A minibinder for a Tetrasphaera japonica L,D-TPase domain protein

The starting design is an 86-residue minibinder that lays one strand between two strands of its target and rests two helices against the neighbouring surface. The target is an L,D-TPase catalytic domain-containing protein from Tetrasphaera japonica, possibly just one domain of it. Every structure and binding verdict here comes from computation, not measurement.

Target sequence: MWKKSANTVLLVRDGRLVRAMPTSDLDWKTPVGTYHVTDKIRQDAAYDQGHWWTLNHFVVYGPIPGHTAIGFHEDPVRNGNVYIQPLHTIGSDAYHSHGCERLTPADAKAVWAFAKVGTEVRVR

Starting sequence: GLSKEDMRAFLELLAKAFKKADELAKKKGKEIEYNLNHYILVADREDAEEFFEIAEELLENLKKINPEIYEEFKKKLEELKKEAEQ

Binder Tyr39 through Ala43 form backbone hydrogen bonds with target Thr8, Leu10 and Val12 on one side and target Glu120, Arg122 and Arg124 on the other. Both binder helices gather hydrophobic side chains around target Leu17, and the second also reaches target Arg124. Each candidate makes its swaps in the template, meaning the best binder so far. Residues belong to the binder unless marked as the target's.

1. If we introduce isoleucine 40 to methionine and aspartate 44 to methionine, should we expect the binder to improve? Result: No, expect a steep decline. Ile40 nestles among target Leu11, Phe72, Phe114 and Val121, while Asp44 only grazes the target. The candidate has no reliable modelled pose. Flexible methionine may fit that hydrophobic site less well than branched isoleucine, but either swap could be responsible.

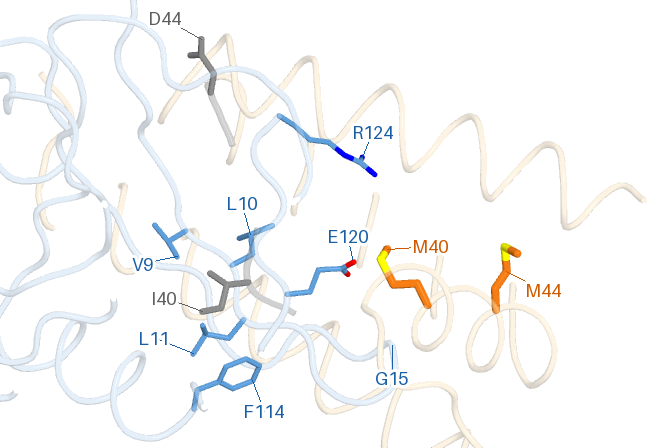
Isoleucine 40 to methionine and aspartate 44 to methionine, overlaid on the template's pose near target Leu11, Phe114 and Arg124, with old side chains gray, new ones orange and target residues blue. The close-ups each come from a single predicted structure, whose polar contacts are dashed; the description keeps to bonds found in a majority of the models.

2. Is tyrosine 39 to lysine with glutamate 50 to alanine an upgrade for binding? Result: No, it is predicted to be a sideways move, so the template stays. Lys39 keeps the backbone bond to target Val12 and packing on target Val12 and Glu120, but brings positive charge near target Arg122. Ala50 largely lets go of target Arg124. New contacts elsewhere, including Leu41 against target Val12, may compensate.

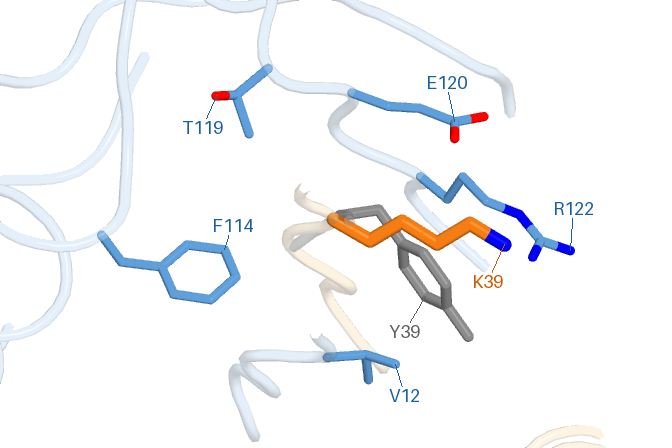
Tyrosine 39 to lysine, beside target Val12, Glu120 and Arg122.

3. If glutamate 33 to aspartate and glutamate 57 to leucine go in, is the complex more or less stable? Result: Less stable, in the model. Glu57 forms a salt bridge with target Arg124, whereas Leu57 finds no lasting partner. Position 33 goes from no steady contact to brushing target Arg16. The lost charge pair is a plausible cause, though it is not isolated.

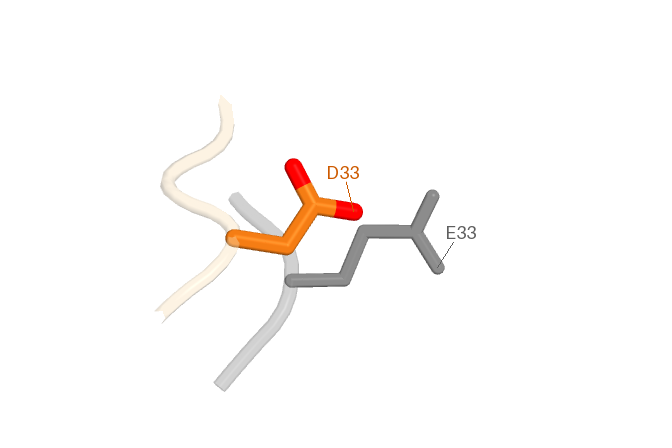
Glutamate 33 to aspartate, with the template overlaid on the new pose and no target residue near enough to draw.

4. Does a candidate with glutamate 57 to aspartate and leucine 58 to tyrosine bind less or more avidly than the template? Result: Far less avidly, by prediction. No dependable pose emerges. Shorter aspartate may struggle to reach target Arg124 as Glu57 does, and tyrosine may crowd the spot where Leu58 meets target Leu17.

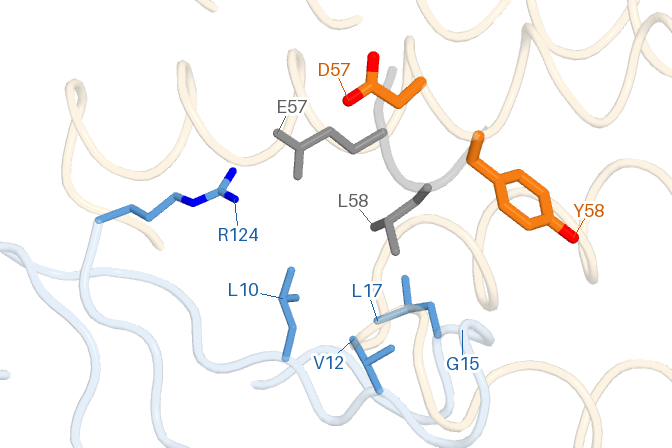
Glutamate 57 to aspartate and leucine 58 to tyrosine, on the template's pose near target Leu17 and Arg124.

5. Is arginine 8 to lysine with leucine 58 to histidine likely to harm binding? Result: Yes, it is predicted to be very harmful. Arg8 bonds to the backbone of target Asn7 and leans on target Pro22, and Leu58 touches target Leu17. The candidate cannot be placed with confidence. Both polar rings tried at position 58 accompany large losses, suggesting a preference for leucine, although neither is tested alone.

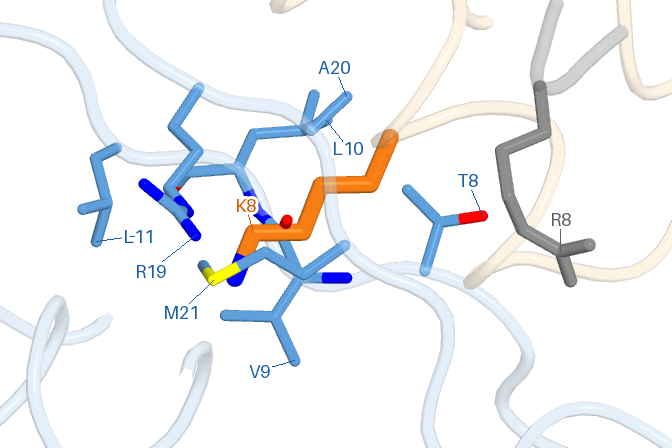
Arginine 8 to lysine, on the template's pose near target Thr8, Ala20 and Met21.

6. If we introduce leucine 41 to aspartate, should we expect improvement? Result: No, expect a large decline. Leu41 sits mid-strand, bonded through its backbone to target Leu10 and packed against target Leu10, Arg122 and Arg124. Asp41 leaves the pose uncertain. Despite the nearby arginines, this site probably needs a nonpolar surface, and shielding a carboxylate from water is costly.

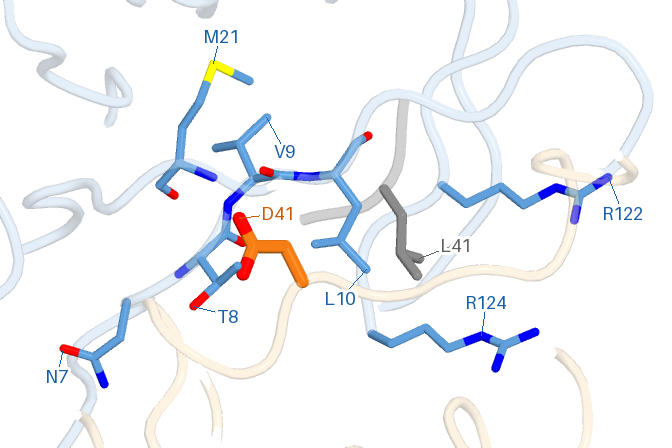
Leucine 41 to aspartate, on the template's pose near target Leu10, Arg122 and Arg124.

7. Is glutamate 33 to glutamine with histidine 38 to phenylalanine an upgrade? Result: No, it is a major predicted downgrade. Glu33 has no regular target partner, while His38, on the strand, rests against target Phe114. Phenylalanine might seem a good match for that ring, yet no trustworthy pose results. The contacts do not explain the loss.

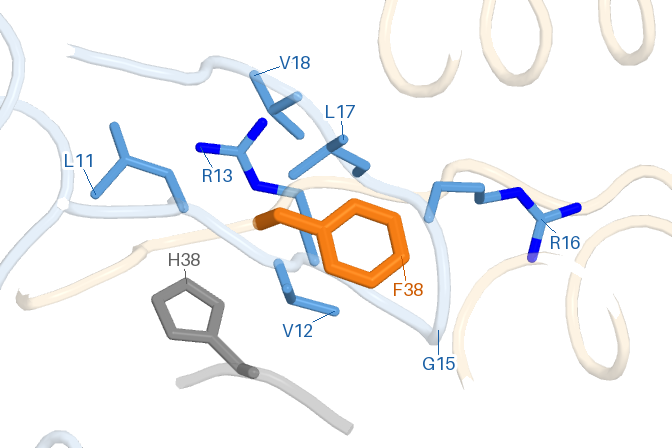
Histidine 38 to phenylalanine, on the template's pose near target Leu11, Val12 and Arg13.

8. If asparagine 35 to arginine goes in, is the complex more or less stable? Result: More stable, as computed. Asn35, in the loop before the strand, has no lasting contact, but Arg35 hydrogen-bonds through its backbone to target Asp14, and Tyr34 gains packing on target Gly15. A positive side chain may help settle the loop beside the acidic residue, though no salt bridge appears. This candidate becomes the template.

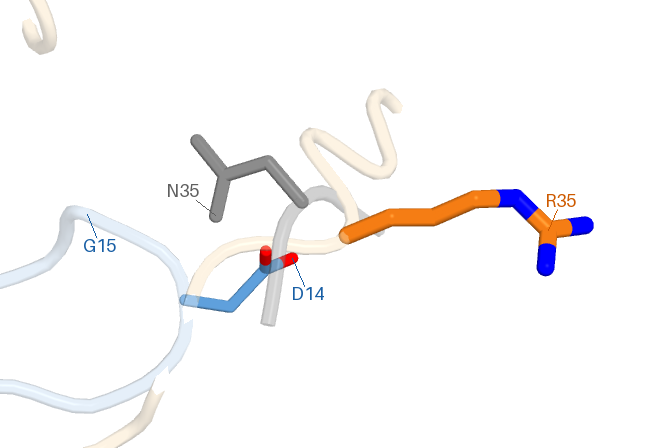
Asparagine 35 to arginine, beside target Asp14 and Gly15.

9. Does a candidate with arginine 45 to isoleucine and asparagine 66 to serine bind less or more avidly? Result: More avidly, by prediction. Just past the strand, Arg45 lies against target Arg124, whereas Ile45 packs against target Thr8. Position 66 stays out of steady contact. Separating two positive charges may help, but the swaps are not tested apart. Both enter the template.

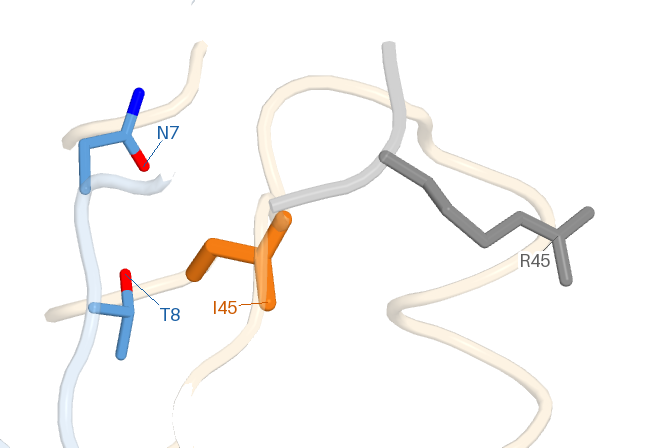
Arginine 45 to isoleucine near target Asn7 and Thr8, with the previous template overlaid on the new pose.

10. Is glutamate 33 to proline with phenylalanine 51 to methionine likely to harm binding? Result: No, a benefit is predicted. In this template Glu33 only skims target Arg16, while Pro33 makes a backbone hydrogen bond to it. Position 51, in the second helix, has no consistent target contact either way. Proline may stiffen the loop in a useful shape, or methionine may adjust the binder's own packing. Both are carried forward.

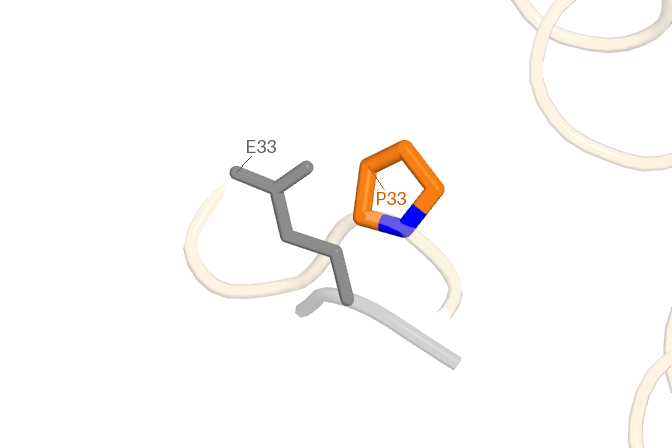
Glutamate 33 to proline, with no target residue near enough to draw.

11. If we introduce leucine 14 to lysine, should we expect improvement? Result: No, expect a sharp decline. Leu14, in the first helix, is part of the hydrophobic cluster around target Leu17. With lysine, the model finds no convincing pose. A charge here probably disrupts that cluster or the helix packing that supports it.

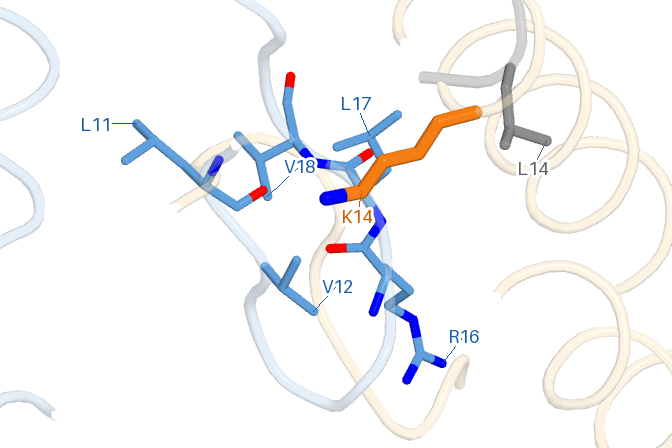
Leucine 14 to lysine, on the template's pose near target Arg16, Leu17 and Val18.

12. Is asparagine 37 to histidine with valine 42 to isoleucine an upgrade? Result: No, the prediction is a sideways move, and the template stays. His37 trades a backbone bond with target Asp14 for hydrogen bonds to target Glu120 and Arg122. Ile42 keeps valine's strand bonds and packing on target Phe72 and Val123, leaves target Ala6, and reaches target Tyr61, Glu101 and Val121. The larger side chain seems to fit, but the added contacts bring no net gain.

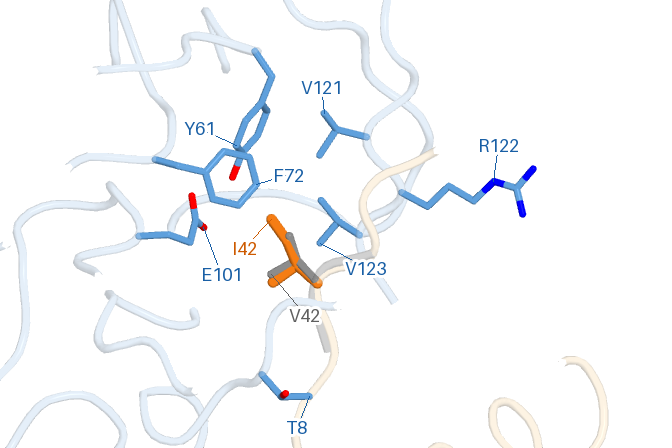
Valine 42 to isoleucine, among target Tyr61, Phe72 and Val123.

13. If tyrosine 39 to lysine and valine 42 to alanine go in, is the complex more or less stable? Result: Much less stable, in the model. Both positions keep their backbone bonds. However, Lys39 loses packing on target Val12 and sits near the like charge of target Arg122, while Ala42 no longer reaches target Ala6 or Phe72. Strand pairing apparently needs side-chain packing to support it.

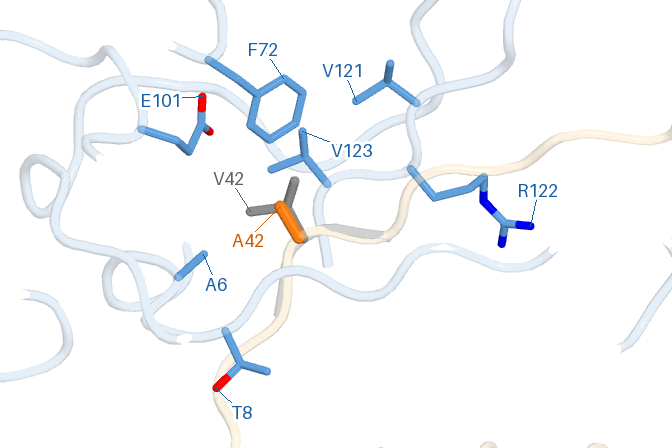
Valine 42 to alanine, among target Ala6, Phe72 and Val123.

14. Does a candidate with tyrosine 39 to phenylalanine and aspartate 44 to threonine bind less or more avidly? Result: Far less avidly, as computed. Phe39 retains tyrosine's contacts. Thr44 touches target Lys3 in place of Asp44's hydrogen bond to target Asn7, and Ile45 also loses its bond to that asparagine. This points toward the loop, although the missing tyrosine hydroxyl may matter too.

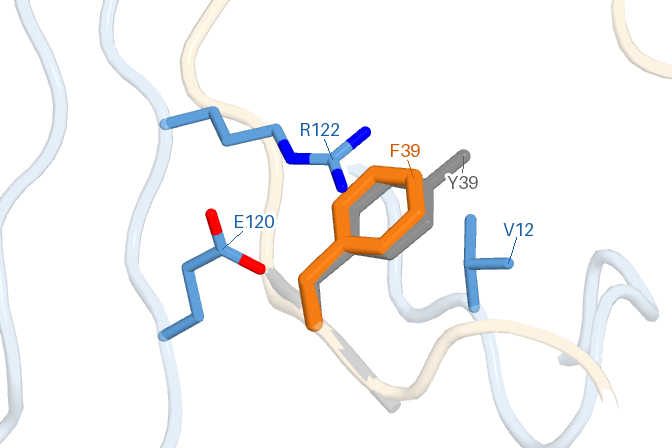
Tyrosine 39 to phenylalanine, beside target Val12, Glu120 and Arg122.

15. Is tyrosine 39 to lysine alone likely to harm binding? Result: Yes, harm is predicted. Tyr39 bonds to the backbone of target Val12 and packs against target Val12, Glu120 and Arg122, while Lys39 makes only glancing contacts. Losing the ring and adding charge near an arginine may loosen the strand. The same swap is tolerated in candidate 2, alongside Ala50 in an earlier template, so its cost seems to depend on context.

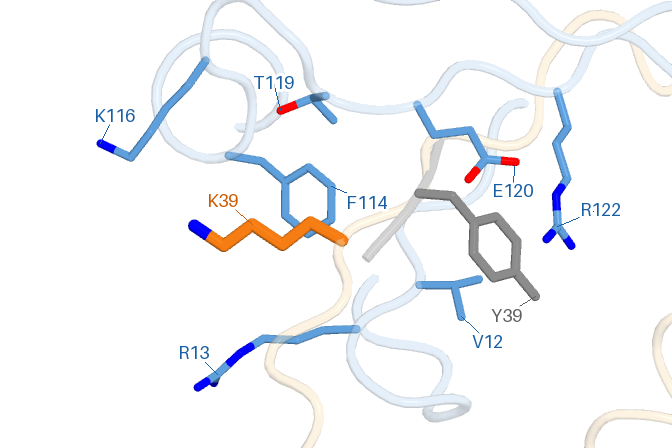
Tyrosine 39 to lysine, near target Val12, Phe114, Glu120 and Arg122.

16. If we introduce tyrosine 39 to glutamate and isoleucine 40 to alanine, should we expect improvement? Result: No, expect a decline. The binder shifts. Glu39 forms a salt bridge with target Arg13, and Ala40 takes over the backbone bond to target Val12. Ile40's hydrophobic packing and its bonds to target Glu120 and Arg122 are gone, and the new charge pair apparently cannot make up for them.

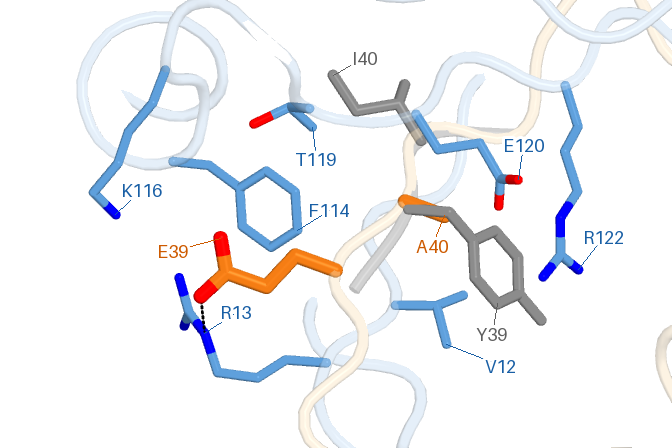
Tyrosine 39 to glutamate and isoleucine 40 to alanine, near target Val12, Arg13 and Phe114.

17. Is tyrosine 39 to phenylalanine with alanine 43 to glutamate an upgrade? Result: No, it is a severe predicted downgrade. In the template, Tyr39 pairs with target Val12, and Ala43 with the backbones of target Asn7 and Thr8. The candidate has no well-defined placement. Glutamate may be too large or too charged for the strand's end, but Phe39 also appears in candidate 14 and cannot be cleared.

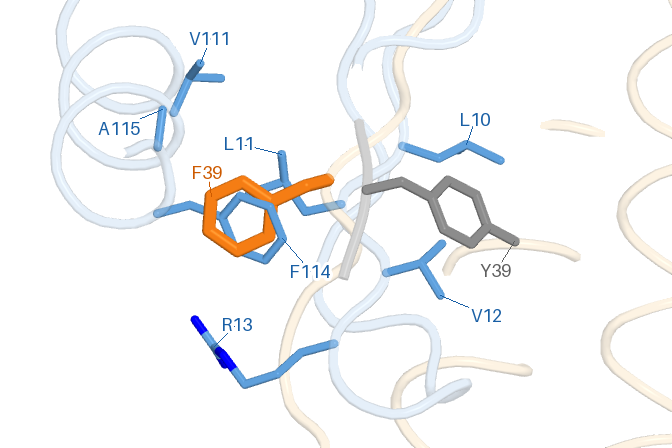
Tyrosine 39 to phenylalanine, on the template's pose near target Val12, Arg13 and Phe114.

18. If isoleucine 40 to valine and aspartate 44 to tyrosine go in, is the complex more or less stable? Result: Less stable, by prediction. Val40 merely brushes target Leu11 and Phe114, where isoleucine packs. Tyr44 lies against target Asn7 and Val123 and pairs with the backbone of target Arg124, but positions 43 to 45 lose their hydrogen bonds to target Asn7. An underfilled hydrophobic site and a rearranged loop could both contribute.

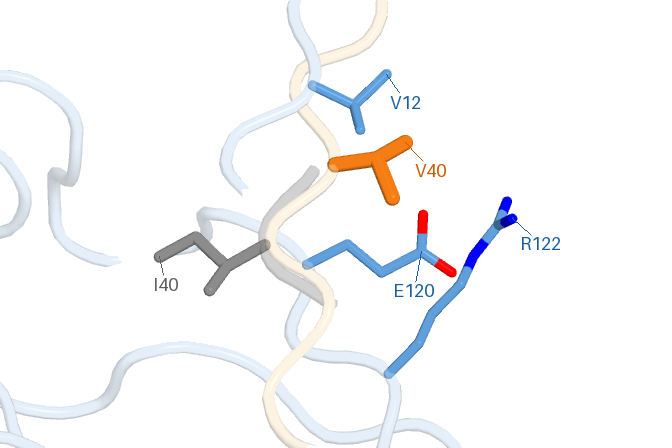
Isoleucine 40 to valine near target Val12, Glu120 and Arg122, with the template overlaid on the new pose.

19. Does a candidate with tyrosine 39 to glutamate and alanine 43 to aspartate bind less or more avidly? Result: Far less avidly, in the model. The binder moves, losing the backbone bonds from position 39 to target Val12 and from position 43 to target Asn7 and Thr8. Ile40 also slips off target Val121. Carboxylates near both ends of the strand may favor water over pairing, though their separate effects are unknown.

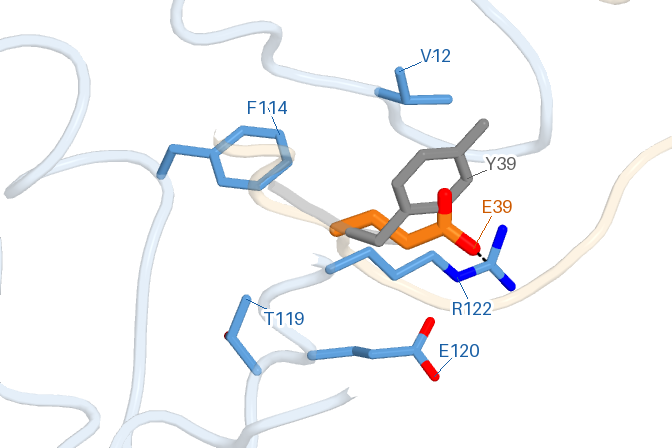
Tyrosine 39 to glutamate, near target Val12, Phe114 and Glu120.

The best design overall is candidate 10, which has a confidently modelled interface and is predicted to bind far better than the start. It carries asparagine 35 to arginine, arginine 45 to isoleucine, asparagine 66 to serine, glutamate 33 to proline and phenylalanine 51 to methionine.

Final sequence: GLSKEDMRAFLELLAKAFKKADELAKKKGKEIPYRLNHYILVADIEDAEEMFEIAEELLENLKKISPEIYEEFKKKLEELKKEAEQ

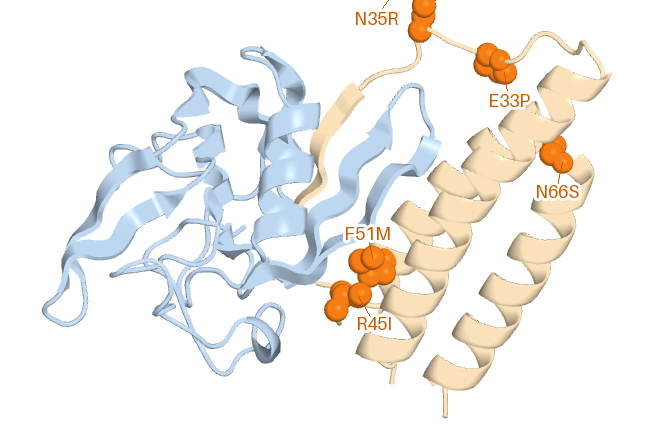
The whole final complex, with the target pale blue, the binder pale orange and side chains that differ from the start as orange spheres.

For this target, the predictions favor a strand paired along both edges and supported by well-fitted side chains. That means tyrosine at 39, isoleucine at 40 against target Leu11, Phe72 and Phe114, leucine at 41, valine or perhaps isoleucine at 42, and small alanine at 43. They also favor hydrophobic helix residues, notably Leu14 and Leu58, around target Leu17.

The predicted gains all involve the loops flanking the strand. Arg35 near target Asp14 helps on its own, while Pro33 near target Arg16 and Ile45 near target Asn7 and Thr8 each arrive with a second swap. Hydrogen bonds to target Asn7 appear worth keeping.

The predictions argue most directly against charge at hydrophobic positions 14 and 41. More tentatively, they disfavor replacing Tyr39, shrinking positions 40 or 42, acidic residues at 43 and polar rings at 58.